# Fitting a minibinder to a Pseudoalteromonas N-acetyltransferase domain

Let's begin with a phenylalanine. It sits on a helix beside two alanines, an aromatic ring on an otherwise low, greasy patch. That patch belongs to our target, an N-acetyltransferase domain-containing protein from Pseudoalteromonas.

Here is the target: MDKVIASTSRLIIRQMKEDDNAFVLAHFNEPLFIKNIADKKIYNLEDAQQFLIDGPMKSYQKNGFGMFLILLKDSNIPIGSCGLFKRDNTDDIDLGYALMSQYHKQGYLQEAAKAVLDYAKNELKLTRILGYTAKDNINSVNVLNKLGFSMQGESKLVGYDTPSVKFSLEL

And here is the starting minibinder, 85 residues long: MFDDLSGLSVEEILAAIRERLDRAGGERFTLTFKISLDEEDIAELEEKLASLLSALNKKSGLRYEFVIERAGDRDYFIYLFVRPA

Modelled complex:
């Protein structure tokens, strides 16, 4: 039933499904998610379910990848998201990620992102992944650096108001 | 982190949830709990929690909703969402 894309020492990373909507509603409304990533304007369980159907689930069908759910292996507690995102009108694929705030600084994000990048290389046969983050999001910059991404300079993402710092990684 | 209420009875869980709601401020937030109950008790909790939130919905400008998800044999997560009506 569940499509697991990676299993690490502490984590399961899987495709999202419709009944992950309670977690999505909680996740996307965390203050740090809104501050550092976006206000997705998901206000209720129905919005979250529609987001899952129209976003990640369509992306899996269309591209073979999308936003994945990160769970603690031993407890099945959902702790965040990590995934690969293809933007319309480009061949570029970027890495995106966020953890619930209580799970920061325990190496989980690094562990999940590395597993997703290994999946991108070995299963999806991708050769280049981009990353974007706000310049002042020091934690995200540190994650990208530790994953081996190289800074490319400032860039403006389609659909975002503020410039991002663009990174790239050759797989 | 999920607030861990494992080991509490249905009535103790309801009391804890009410206390957390009273302590919480603002118009948009989520409370999350981990509980451990058998099937009969989880059905009772669901019914009583729905009644509690229905009463709160009638008397405030806020909307209270909840989801209970199975996490294991006897383990469940409760997500309780509060937002403007």

Our phenylalanine is Phe23. The binder's strands cover its helix and the target loop around Ile77, while the binder's N-terminus reaches target Gln102. Every structure here is predicted, and every verdict on binding is inferred from those predictions, with nothing measured. A script makes each variant from the best design so far, which we'll call the current lead.

## 1. Asp3 to Asn

We first remove a charge from the binder's N-terminal loop, where Asp3 has no lasting contact with the target. The prediction comes out about level. Asn3 finds no partner either, and we keep the aspartate.

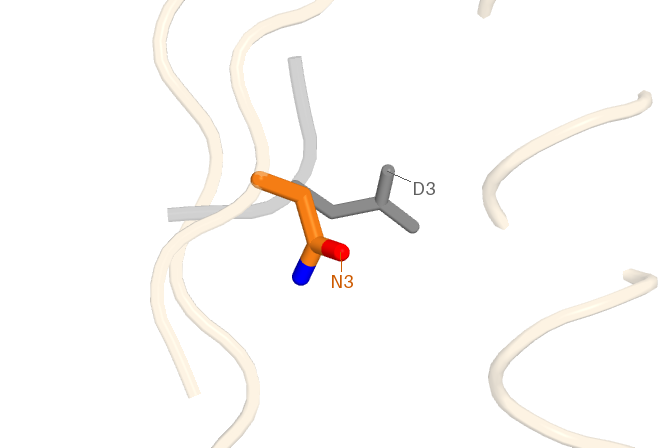
Binder Asp3 to Asn, old side chain gray and new orange, with no target residue near enough to appear in blue. Only one of the repeated predictions is pictured each time, with dashes for its possible hydrogen bonds; some don't hold up in repeat predictions, and the text doesn't count them.

## 2. Glu65 to Asp

This mutation shortens an acid on the binder's second strand that doesn't engage the target. Again, it's roughly a tie. Asp65 stays unengaged, and although binder Met1 gains a backbone hydrogen bond to target Gln102, the current lead stands.

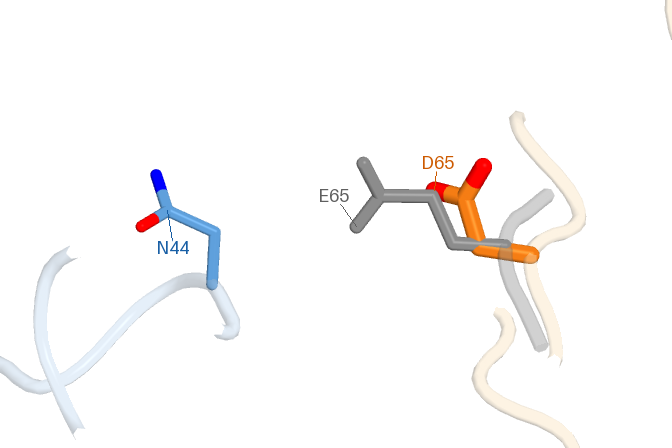
Binder Glu65 to Asp, with target Asn44.

## 3. Thr30 to Ala

On the first strand, binder Thr30 only grazes target Ala26. With alanine there, the variant comes out ahead in the prediction and becomes the current lead.

Ala30 rests against Ala26, while binder Arg28 gains a salt bridge to target Asp39 and contact with Tyr43. The smaller side chain probably lets the strand settle closer to the helix.

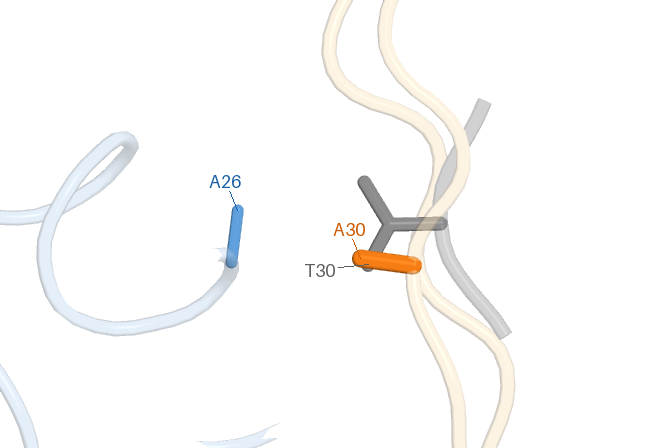
Binder Thr30 to Ala, with target Ala26.

## 4. Phe2 to His

In the binder's N-terminal loop, Phe2 lies against target Ile77 and Pro78, and its backbone hydrogen-bonds to Gln102. Histidine comes out behind, so Phe2 stays.

His2 holds no steady contact, and neighbouring Met1 loses target Gln102. A more polar ring seems a poorer match for that hydrophobic spot.

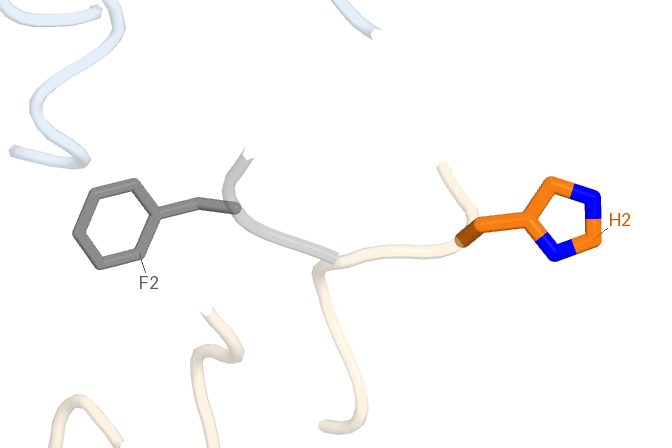
Binder Phe2 to His, the old binder overlaid on the new pose, with no target residue in range.

## 5. Arg28 to Val, Val67 to Leu, Phe77 to Arg

Binder Arg28 reaches from a loop to target Asn29, Asp39 and Tyr43. On the second and third strands, Val67 touches target Leu45, and Phe77 covers target Ile77 and Pro78. Together, these mutations fall far behind in the prediction and are discarded.

No reliable binding pose emerges. A lost salt bridge, crowding, or a charge against hydrophobic residues could each contribute, but we can't separate them.

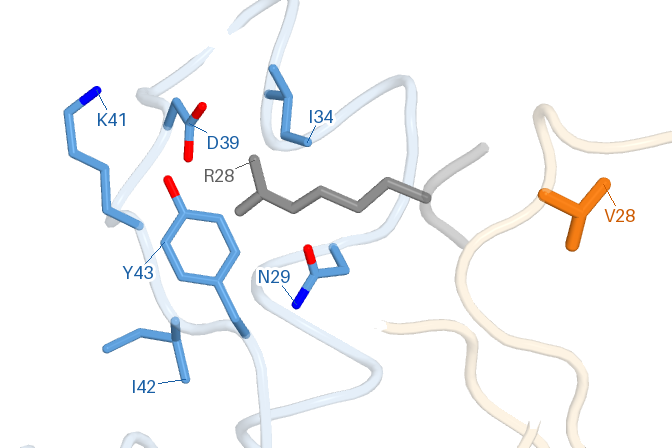
Binder Arg28 to Val, overlaid on the earlier pose, near target Asn29, Asp39 and Tyr43.

## 6. Leu31 to Arg

Back on the binder's first strand, Leu31 has no regular target partner. The prediction puts arginine ahead, and we carry it forward.

The pose shifts. Arg31 lies against target Gln102, which also gains a hydrogen bond with binder Thr32's backbone. Binder Arg28 and Ala30 pick up target Pro31 and Glu30, respectively, while the N-terminal loop gives up contacts with Gln102 and Pro78. Arginine's long, polar-tipped side chain may suit this glutamine and draw the strand in.

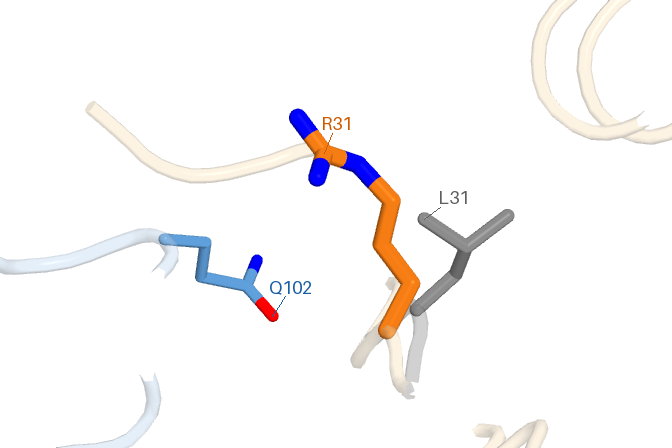
Binder Leu31 to Arg beside target Gln102, the old binder overlaid on the new pose.

## 7. Tyr79 to Asn

From the third strand, binder Tyr79 spans target Ala22, Phe23 and Ala26. This variant lands far behind, and we keep the tyrosine.

The prediction no longer places the binder convincingly. Asparagine is presumably too short and polar to replace a ring over this hydrophobic patch.

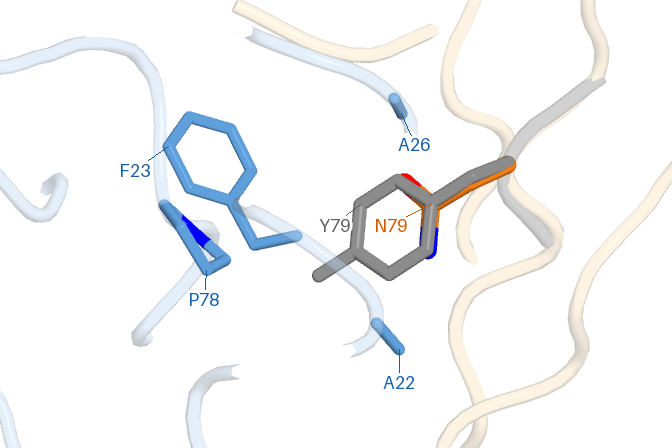
Binder Tyr79 to Asn, overlaid on the earlier pose, with target Ala22, Phe23, Ala26 and Pro78.

## 8. Asp3 to Phe

Binder Asp3 now brushes target Gln102 from its loop. Putting a ring there leaves the variant behind in the prediction, so the current lead holds.

Phe3 does pack against Gln102, but binder Phe81 and Pro84 both lose target Asn29. The local gain may come at the cost of fit elsewhere.

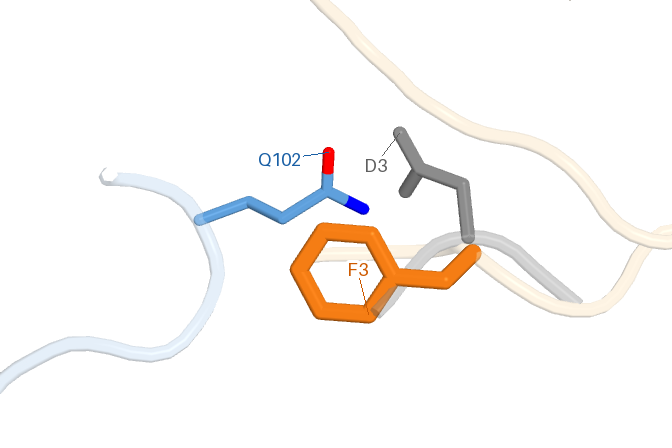
Binder Asp3 to Phe, with target Gln102.

## 9. Phe81 to Ile

Phe81, on the binder's third strand, touches target Ala26 and Asn29. Isoleucine comes out ahead and joins the current lead.

Ile81 sits against target Leu25 and Ala26, and binder Arg28 gains target Ile34, though binder Glu69 and Pro84 lose their packing. A compact side chain that branches near the backbone may fit this helix face better.

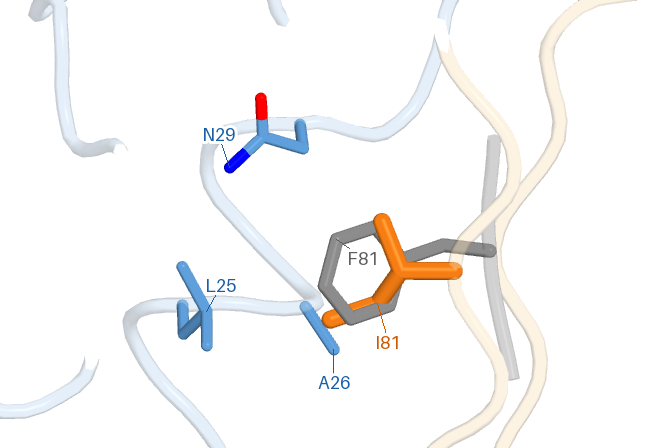
Binder Phe81 to Ile, with target Leu25, Ala26 and Asn29.

## 10. Lys34 to Arg, Ile81 to Leu

Binder Lys34, on the first strand, leans on target Ile77, and we've just seen Ile81 on target Leu25 and Ala26. The pair of mutations comes out behind, and neither is kept.

Arg34 moves to target Ser75, Leu81 moves to target Asn29, and binder Arg28 loses target Ile34. Both mutated positions trade hydrophobic partners for polar ones, so either could be responsible.

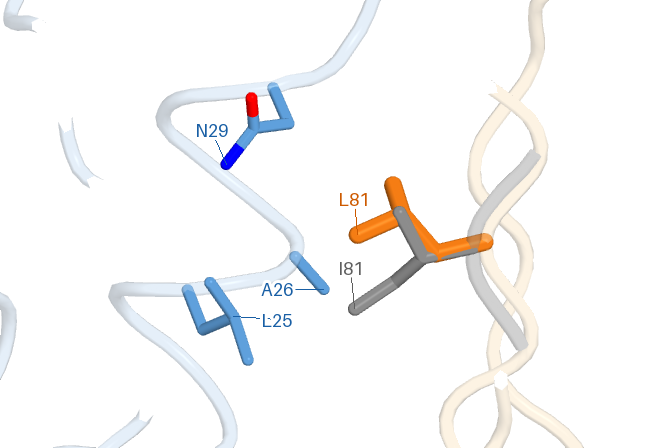
Binder Ile81 to Leu, with target Leu25, Ala26 and Asn29.

## 11. Thr32 to Val

The backbone of binder Thr32, on the first strand, hydrogen-bonds to target Gln102. Swapping its hydroxyl for a methyl moves the variant ahead in the prediction, and we adopt it.

Val32 nestles against target Phe23 and Pro78, and binder Arg28 hydrogen-bonds to target Asn29. With size almost unchanged, the likely benefit is a nonpolar group facing nonpolar neighbours.

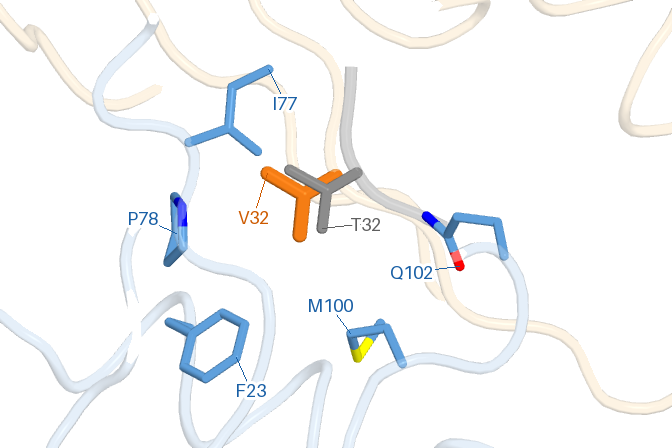
Binder Thr32 to Val, with target Phe23, Pro78 and Gln102.

## 12. Asp3 to Asn

This loop mutation returns in a new setting, with binder Asp3 hydrogen-bonded to target Gln102. The result is essentially a draw, so Asp3 remains.

Asn3 keeps the bond and packs against target Gln102 and Tyr103. Other contacts reshuffle, with binder Val32 gaining target Ile77 but losing Phe23. Extra contacts don't guarantee a better prediction.

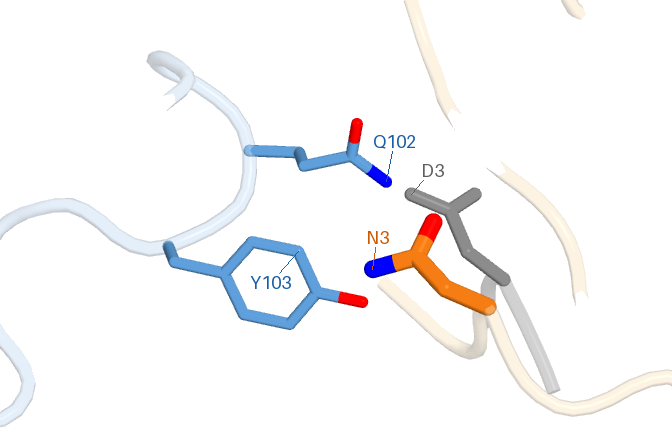
Binder Asp3 to Asn, with target Gln102 and Tyr103.

## 13. Met1 to Asp, Asn57 to Ser, Glu69 to Gln

At the binder's tip, Met1 touches target Tyr103. Asn57, on its second helix, has no steady target contact, and Glu69, on its second strand, skims target Asp19 and Ala22. The combination comes out ahead, and all three mutations go forward.

Asp1 hydrogen-bonds to target Ser75, and Gln69 to the backbone of target Asp19. Binder Arg83 takes over from Arg28 in bonding to target Asn29. Removing a negative charge near Asp19 may help, but no mutation can claim the credit alone.

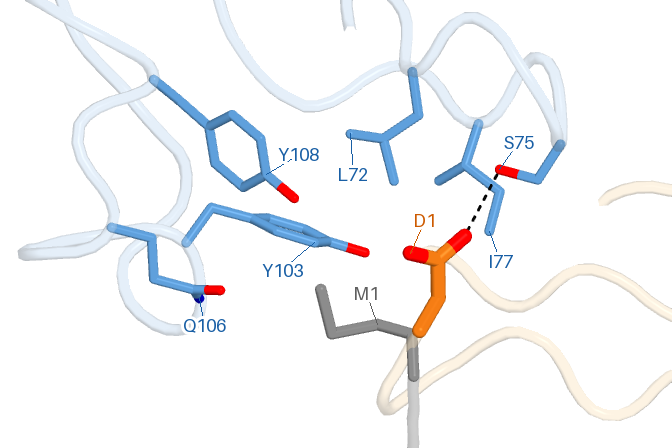
Binder Met1 to Asp, with target Ser75, Ile77 and Tyr103.

## 14. Arg63 to Met, Arg83 to Ile

Binder Arg63, on the second strand, hardly reaches target Tyr43. Arg83, on the third, lies against that tyrosine and hydrogen-bonds to target Asn29 and the backbone of Ile42 and Tyr43. The prediction puts this variant far behind, so both arginines stay.

There is no dependable pose to inspect. Isoleucine's side chain can't make those hydrogen bonds, which makes position 83 a suspect, though it isn't tested alone.

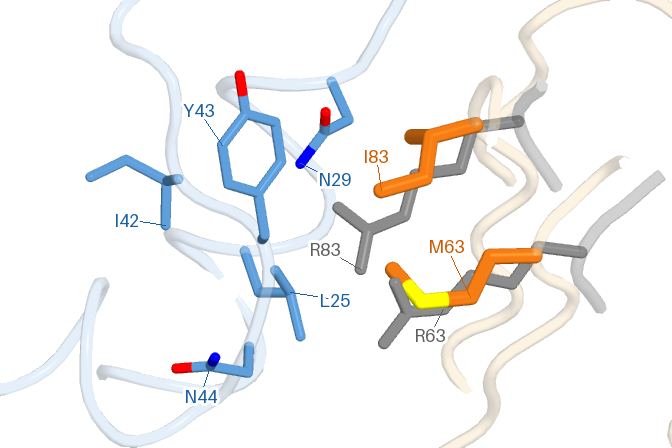
Binder Arg83 to Ile and Arg63 to Met, with target Asn29, Ile42 and Tyr43.

## 15. Asp4 to Asn, Arg28 to Pro

Both positions lie in binder loops: Asp4 lightly touches target Ser75 and Ile77, and Arg28 rests on target Pro31 and Ile34. The variant comes out ahead, and we keep both mutations.

Asn4 makes the same glancing contacts, and Pro28 merely brushes Pro31, so contacts don't explain the gain. Proline might stiffen its loop, or the charge changes might matter.

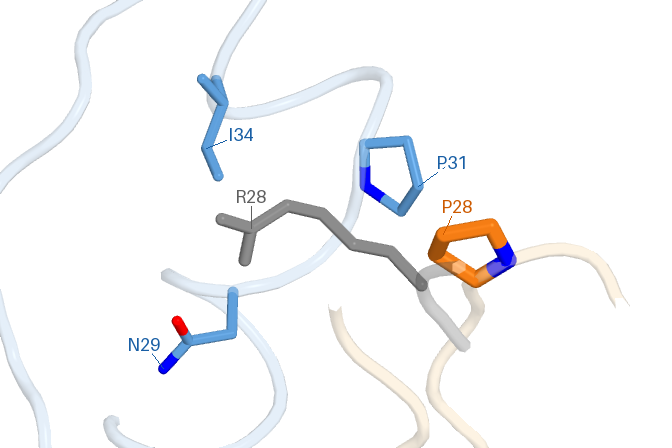
Binder Arg28 to Pro, with target Asn29, Pro31 and Ile34.

## What this target wants

That last variant is the best overall, far ahead of the start and with a confidently predicted interface. It carries the new residues Asp1, Asn4, Pro28, Ala30, Arg31, Val32, Ser57, Gln69 and Ile81.

Here is its sequence: DFDNLSGLSVEEILAAIRERLDRAGGEPFARVFKISLDEEDIAELEEKLASLLSALSKKSGLRYEFVIQRAGDRDYFIYLIVRPA

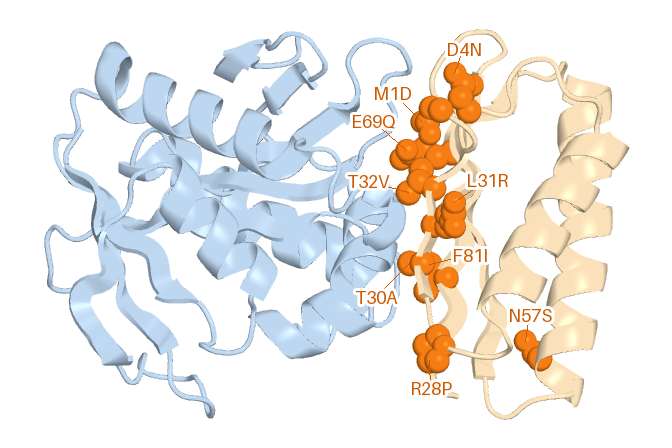
The final complex, target pale blue and binder pale orange, with side chains that differ from the start as orange spheres.

The predictions favor a hydrophobic sheet face over the target's Phe23 helix. On the binder, that means an aromatic Tyr79, a small Ala30, and branched Val32, Val67 and Ile81, with Phe77 covering target Ile77 and Pro78.

Around that centre, they favor polar binder side chains: Arg31 and Asp3 at target Gln102, Lys34 at target Ser75, Gln69 at target Asp19, and Arg83 at target Asn29 and the backbone of Ile42 and Tyr43.

They disfavor a short polar residue at binder position 79, histidine at 2 and phenylalanine at 3. More tentatively, because these mutations come in groups, they argue against a charge at 77, leucine at 81 and losing the arginine at 83.